Side-chain swaps in a minibinder against a bacterial BrnT family toxin

This site on the BrnT toxin posed a mixed chemical problem: a binder had to cover a strand edge bearing aromatic side chains, a helix with both greasy and charged groups, and an acidic loop flanked by tyrosines. Every structure here was predicted and every binding outcome inferred from those predictions, with nothing measured.

Target sequence: MDFEWDNDKQESNLQKHGVDFLDAVRIFSNPVLEWVDNRKDYGEKRIMTIGYDDENYFIVVSTWRGKNRRVISAWKAGTDEKEKYHQYFS

Starting 88-residue binder: MKYSLVEVAEEHLRAALRRMDPARPIYTVGRELERLRARTDDPATKASAARLIEIAKSGLREFKKKYPKKYKKGIAEGKAIEARRARD

Computed backbone of the complex, before any changes:
Amino acid sequence: MDFEWDNDKQESNLQKHGVDFLDAVRIFSNPVLEWVDNRKDYGEKRIMTIGYDDENYFIVVSTWRGKNRRVISAWKAGTDEKEKYHQYFS
Amino acid sequence: MKYSLVEVAEEHLRAALRRMDPARPIYTVGRELERLRARTDDPATKASAARLIEIAKSGLREFKKKYPKKYKKGIAEGKAIEARRARD
């Protein structure tokens, strides 16, 4: 699995959420929980993923472009999201 | 921009090696590299992960020689993180 993203989206995400995409995608080296993002019609299938690195849990929003996971946004998971992760894997 | 999983880990290892107190971050990225090496079936990825693991081990050895108390603390912190992940 390879990752891709636009520099403009990474800079916008860093300013808005304080999260660098390179840090966030580290979660894919560990077990992740994924679901389809149905919050609205994006004109493409978007996937939400929660996982962890070191001390942080991240939410990553992505879409597939062939074998590449294209990262669209990422932020630190909140308490409810972390509990969802732990309940699923407990 | 485009990254593979092993390239993501390499960037984090290089950043960890530059830290003033690097033992915890080197330890945890080293464990991630070991998991990646174990689960991939791509020989090039296995070889890259193995090379990076040896770099991580070398960095930890050098830090231990210079700062044994900080090394011991950092390794203990890294082990605690990994133990919580194993129980989740």

Each candidate was made from the template, meaning the best design so far, and compared with it. Below, target residues are marked as such, and all others belong to the binder.

Candidate 1 combined Lys2→Glu, Glu32→Arg and Arg85→Asp. Lys2 had rested on target Asp2 and Arg85 on target Tyr52, while Glu32 formed a salt bridge with target Arg26. The predicted effect was strongly negative, and no reliable pose emerged. Each swap reversed a charge, and repulsion from target Asp2 or Arg26 may have contributed.

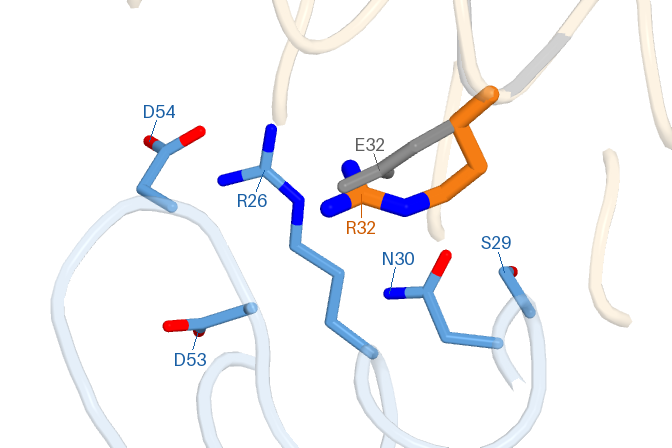
Glu32→Arg overlaid on the template's pose near target Arg26 and Asp54, with the old side chain gray, the new one orange and target residues blue. Throughout, dashed lines are the polar contacts of just the one model drawn; the description keeps to bonds found in a majority of the models.

Candidate 2 carried Leu5→Phe, His12→Tyr and Arg85→Ala. Leu5 had touched target Phe3, His12 had hydrogen-bonded to target Asp23, and Arg85 had met target Tyr52. By the model, it was less likely to bind. It could not be placed with confidence, so crowding by the larger rings was only a possibility.

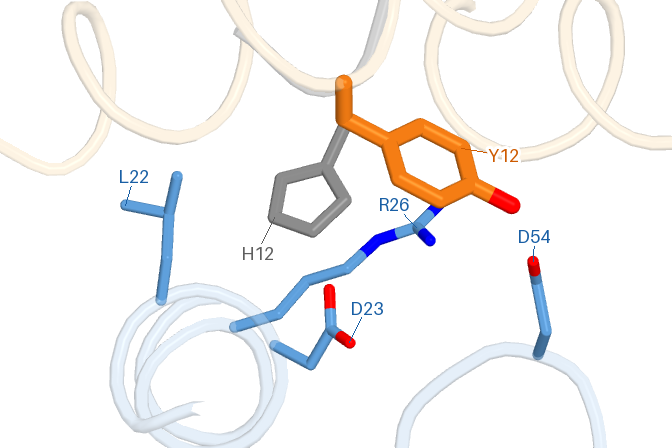
His12→Tyr overlaid on the template's pose near target Leu22, Asp23 and Arg26.

In candidate 3, the swaps were Met1→Ile, Tyr3→Ala and Arg39→Glu. Met1 and Tyr3 had paired with the target strand through their backbones and lain against target Trp5, while Arg39 grazed target Ser29. Binding was predicted to be less likely, with no dependable pose. Removing the ring may have left the strand pairing poorly supported.

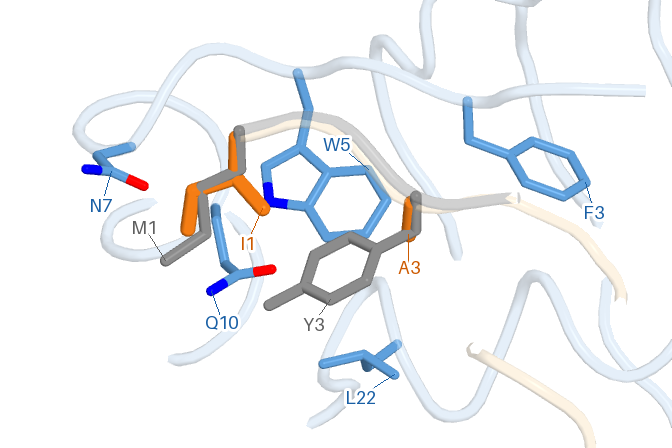
Met1→Ile and Tyr3→Ala beside target Phe3, Trp5 and Leu22.

Candidate 4 paired Tyr3→Phe with Val29→Ala. Tyr3 had leaned on target Trp5 and Leu22, and Val29 had just reached target Arg26. The predicted effect was negative. With the pose uncertain, contacts could not show whether the missing hydroxyl or the trimmed valine mattered.

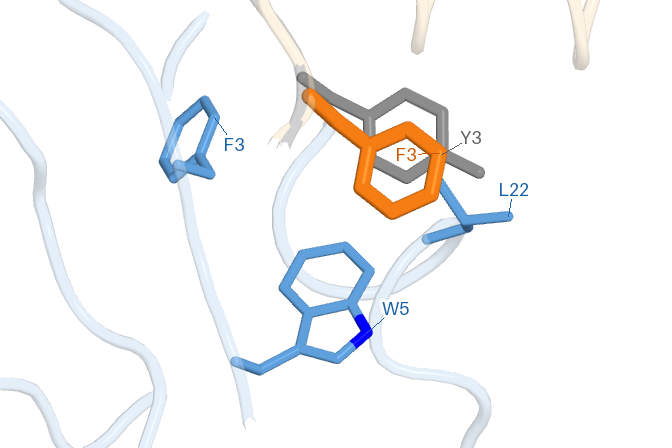
Tyr3→Phe beside target Phe3, Trp5 and Leu22.

Candidate 5 introduced Ala9→Leu in the first helix and Arg85→Leu in the fourth. Ala9 had lacked a steady partner, whereas Arg85 lay against target Tyr52. This design was far more likely to bind, by the model, and became the template. Leu9 reached target Ser29, Leu85 covered target Asn30 and Tyr52, and Leu5 gained a backbone hydrogen bond to target Met1. Added nonpolar packing probably helped, though neither leucine was tested alone.

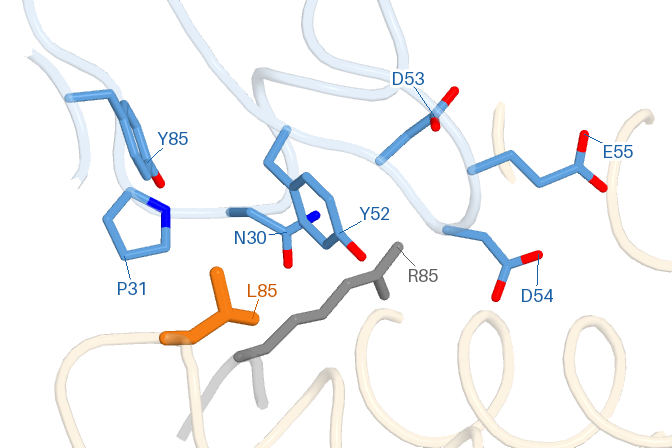
Arg85→Leu near target Asn30 and Tyr52.

Candidate 6 brought together Met1→His, His12→Gln and Arg39→Glu. Met1 had contacted target Trp5 and Asn7, while His12 and Arg39 hydrogen-bonded to the backbones of target Leu22 and Phe28, respectively. The model rated binding much less likely and gave no trustworthy pose. One plausible cost was that glutamate could not replace arginine as a hydrogen-bond donor.

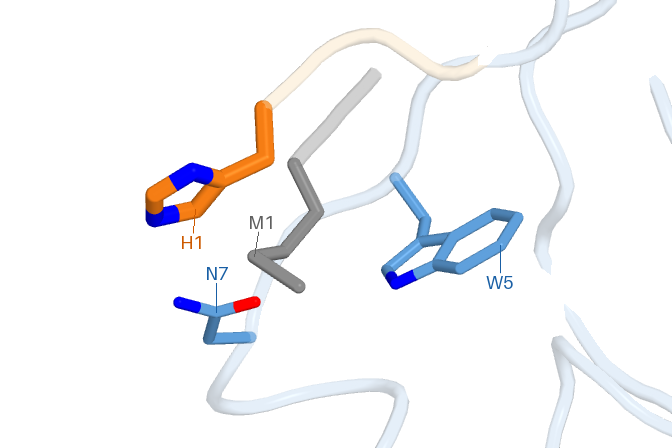
Met1→His beside target Trp5 and Asn7.

Tyr3→Trp and Leu9→Gly made up candidate 7. Tyr3 had sat against target Trp5 and Leu22, and Leu9 against target Ser29. The predicted effect was large and negative. Trp3 kept the tyrosine's contacts, but Gly9 held none, and Leu5 lost its backbone bond to target Met1. Flexible glycine may have loosened the first helix.

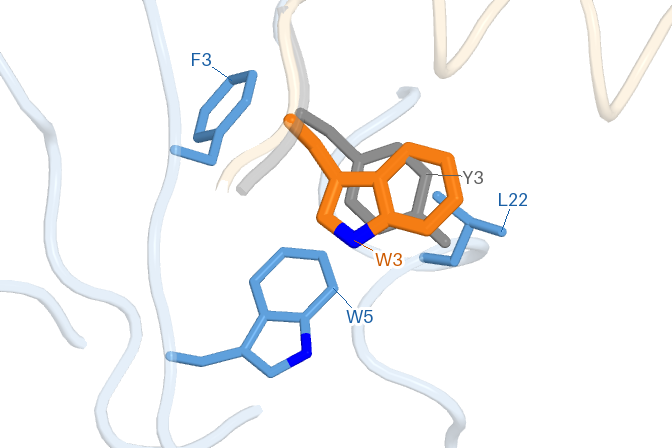
Tyr3→Trp beside target Phe3, Trp5 and Leu22.

Candidate 8 tested Leu5→Phe and Thr28→Gln. Leu5 had nestled among target Phe3, Phe28 and Ser29, and Thr28, in the second helix, had hydrogen-bonded to target Arg26 and Asp54. Modelled binding became far less likely. Phe5 kept the same packing partners, but Gln28 only brushed the threonine's, suggesting that glutamine was too long for that polar gap.

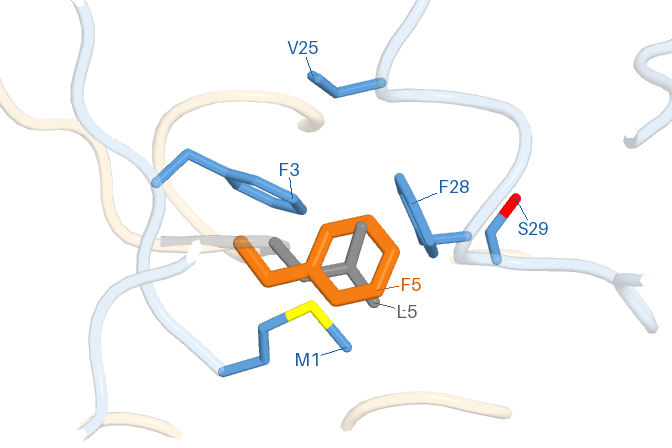
Leu5→Phe among target Phe3, Phe28 and Ser29.

Candidate 9 carried Arg19→Val and Arg84→Leu. Arg19 had occupied a loop without lasting target contact, while Arg84 hydrogen-bonded to target Tyr52. The prediction came out negative. Neither new residue engaged the target, and nearby Ile81 and Leu85 lost some packing, so Arg84 may have helped seat the fourth helix.

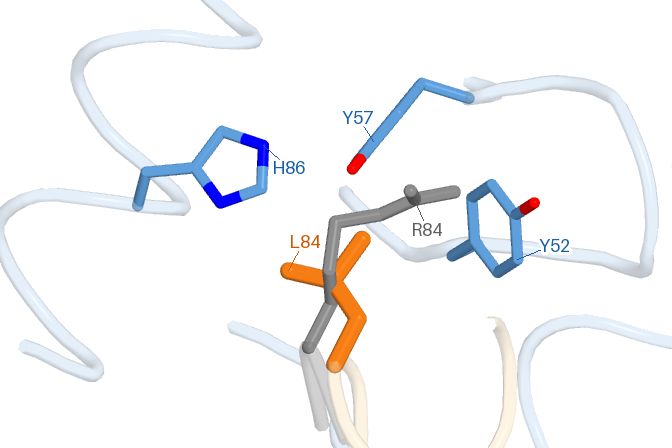
Arg84→Leu near target Tyr52, Tyr57 and His86.

Candidate 10 combined Leu9→Gln, His12→Tyr and Arg19→Lys. Leu9 had touched target Ser29, His12 had engaged target Leu22, Asp23 and Arg26, and Arg19 had no regular partner. The model judged it less likely to bind. Gln9 hydrogen-bonded to target Arg26 and Ser29, while Tyr12 bonded to target Asp54 instead of the target Leu22 backbone. The new bonds perhaps failed to repay the cost of taking polar groups out of water.

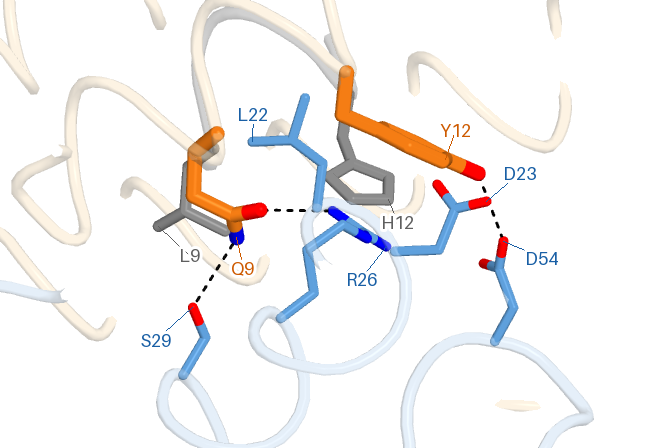
His12→Tyr and Leu9→Gln near target Arg26, Ser29 and Asp54.

Met1→Tyr and Glu32→Asp formed candidate 11. Met1 had lain along target Trp5 and Asn7, and Glu32 had paired with target Arg26 while hydrogen-bonding to target Ser29 and Asn30. The computed effect was negative. Tyr1 preserved the strand contacts and Asp32 the salt bridge, but the shorter acid no longer reached target Asn30, a possible reason for the decline.

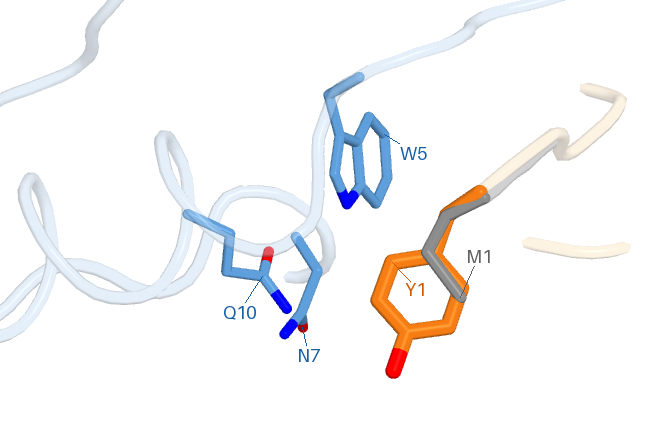
Met1→Tyr beside target Trp5, Asn7 and Gln10.

Candidate 12 altered the second helix with Glu32→Gln and Arg35→Lys. Both original residues had hydrogen-bonded to target Asn30, and Glu32 had countered the charge of target Arg26. By the model, binding was much less likely. Gln32 made hydrogen bonds to target Arg26 and Ser29 but no salt bridge, and Lys35 scarcely reached target Asn30. Even these conservative swaps apparently weakened the polar network.

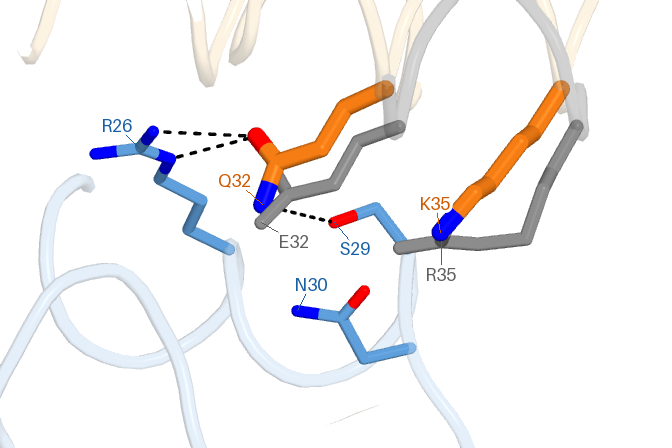
Glu32→Gln and Arg35→Lys near target Arg26, Ser29 and Asn30.

Candidate 13 carried Glu11→Ile, Arg35→Tyr and Asp88→Gln. Glu11 had rested on target Leu22, Arg35 had bonded to target Asn30, and Asp88 had no stable contact. The predicted effect was positive, making this the template. Tyr35 spread across target Ser29, Asn30 and Pro31, whereas Ile11 only skimmed target Leu22 and Gln88 stayed free. The ring's packing could have helped, as could shedding acidic groups near an acidic target surface.

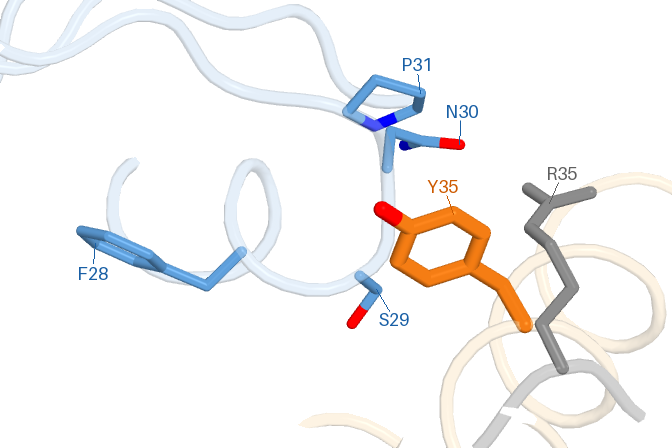
Arg35→Tyr near target Ser29, Asn30 and Pro31.

Candidate 14 joined Leu5→Phe with Ile81→Arg. Leu5 had contacted target Phe3 and Phe28, and Ile81 target Glu55. It was less likely to bind in the model. Arg81 formed a salt bridge with target Glu55, and Phe5 added target Ser29 to its neighbors, but packing was lost between Met1 and target Trp5 and between Leu9 and target Ser29. The bulkier ring may have displaced that end of the binder.

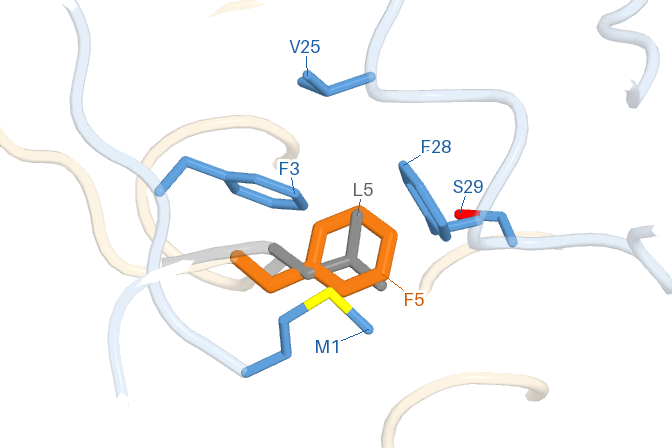
Leu5→Phe among target Met1, Phe3, Phe28 and Ser29.

In candidate 15, Tyr35→Asn accompanied Leu85→His. Tyr35 had covered target Ser29 through Pro31, and Leu85 had met target Tyr52, Glu55 and Tyr57. The model found binding more likely, and both swaps entered the template. Asn35 hydrogen-bonded to target Asn30 and the target Ser29 backbone. His85 stayed against both tyrosines while bonding to target Tyr57 and the target Asp54 backbone, and Thr28 regained its bond to target Asp54. Well-placed hydrogen bonds seemed to outweigh the lost packing, though each swap's share was unknown.

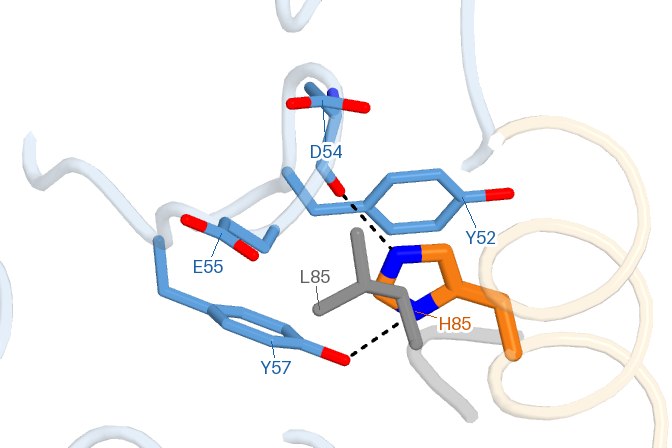
Leu85→His near target Tyr52, Asp54 and Tyr57.

Candidate 16 combined Asn35→Arg, Ile81→Arg and His85→Phe. Asn35 had bonded to target Ser29 and Asn30, Ile81 had lain on target Asp54 and Glu55, and His85 had bonded to target Asp54 and Tyr57. A negative effect was predicted. Arg35 kept only the bond to target Asn30, and Phe85 packed without hydrogen bonding. New bonds from Arg81 to the target loop's backbone apparently did not compensate.

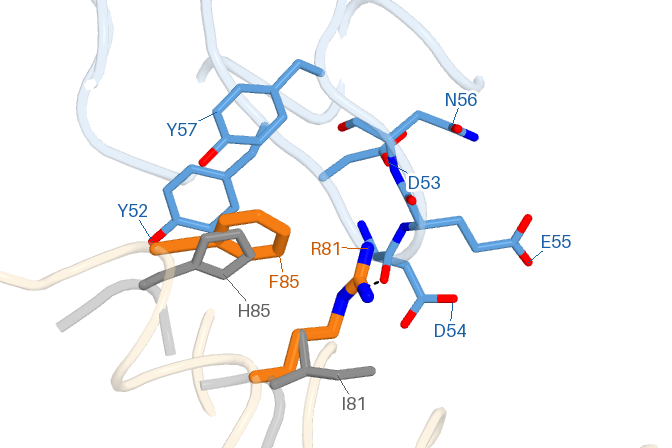
His85→Phe and Ile81→Arg near target Tyr52, Asp54, Glu55 and Tyr57.

Candidate 17 consisted of Leu17→Ile and Val29→Gly. Leu17 had made no persistent target contact, and Val29 had only grazed target Arg26. Predicted binding was far less likely. Neither replacement held the target, while hydrogen bonds disappeared between Thr28 and target Asp54 and between Asn35 and target Ser29. Glycine may have destabilized the helix carrying those binder residues.

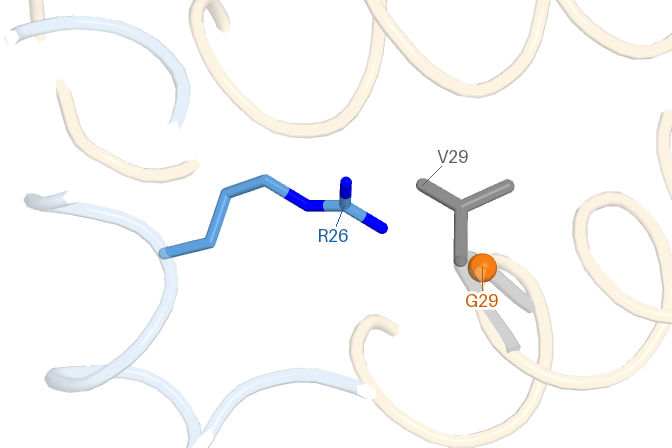
Val29→Gly near target Arg26.

Candidate 18 paired Tyr3→Glu with His12→Tyr. Tyr3 had covered target Trp5 and Leu22, and His12 had hydrogen-bonded to target Arg26 and the target Leu22 backbone. The predicted effect was strongly negative, and the pose was unresolved. A charge on that hydrophobic patch was a likely liability, possibly compounded by losing histidine's bonds.

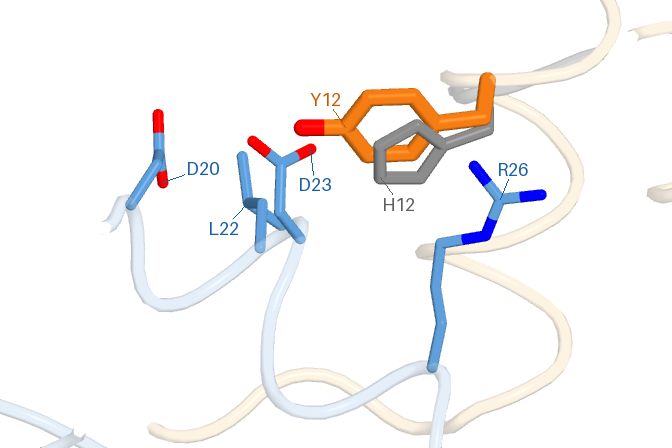
His12→Tyr overlaid on the template's pose near target Leu22, Asp23 and Arg26.

The best design overall was candidate 15, which had a confidently predicted interface and was, by the model, far more likely to bind than the start. Its net changes were Ala9→Leu, Glu11→Ile, Arg35→Asn, Arg85→His and Asp88→Gln.

Final binder sequence: MKYSLVEVLEIHLRAALRRMDPARPIYTVGRELENLRARTDDPATKASAARLIEIAKSGLREFKKKYPKKYKKGIAEGKAIEARHARQ

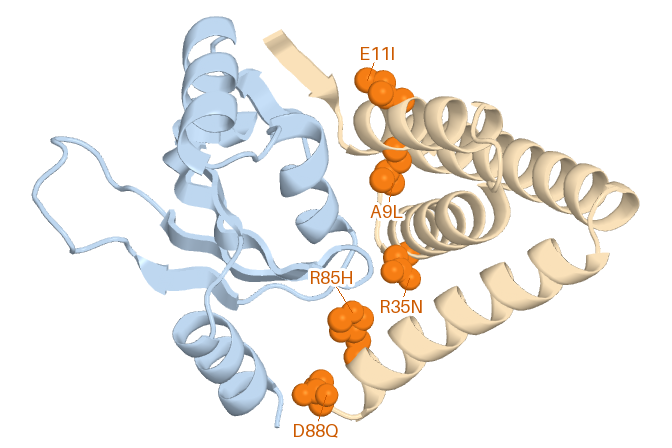
The final complex, with the target pale blue, the binder pale orange and side chains that differ from the start as orange spheres.

Because swaps always came in groups, preferences at single positions remained inferences. At the target's strand edge, the predictions favored backbone pairing through Met1, Tyr3 and Leu5, supported by hydrophobic packing: Tyr3 on target Trp5 and Leu22, Leu5 on target Phe3 and Phe28, and Val8 on target Leu22 and Val25. Leucine was also favored at position 9, although its direct contact did not persist.

Across the polar middle, the predictions favored side chains of suitable reach: histidine at 12 for the target Leu22 backbone, glutamate at 32 for target Arg26, and asparagine at 35 for target Ser29 and Asn30, with Arg39 bonding to the adjacent target backbone. Around the acidic loop, the best design used Arg24 for salt bridges, Thr28 for a hydrogen bond and Ile81 for packing, while His85 offered a ring that could both lie against the target tyrosines and form hydrogen bonds.

The predictions disfavored designs with glycine in the helices, a replacement for Tyr3, larger rings at 5 or 12, arginine at 81, or a shortened, neutralized or reversed acid at 32. New polar contacts were often not enough when existing ones were lost along the way.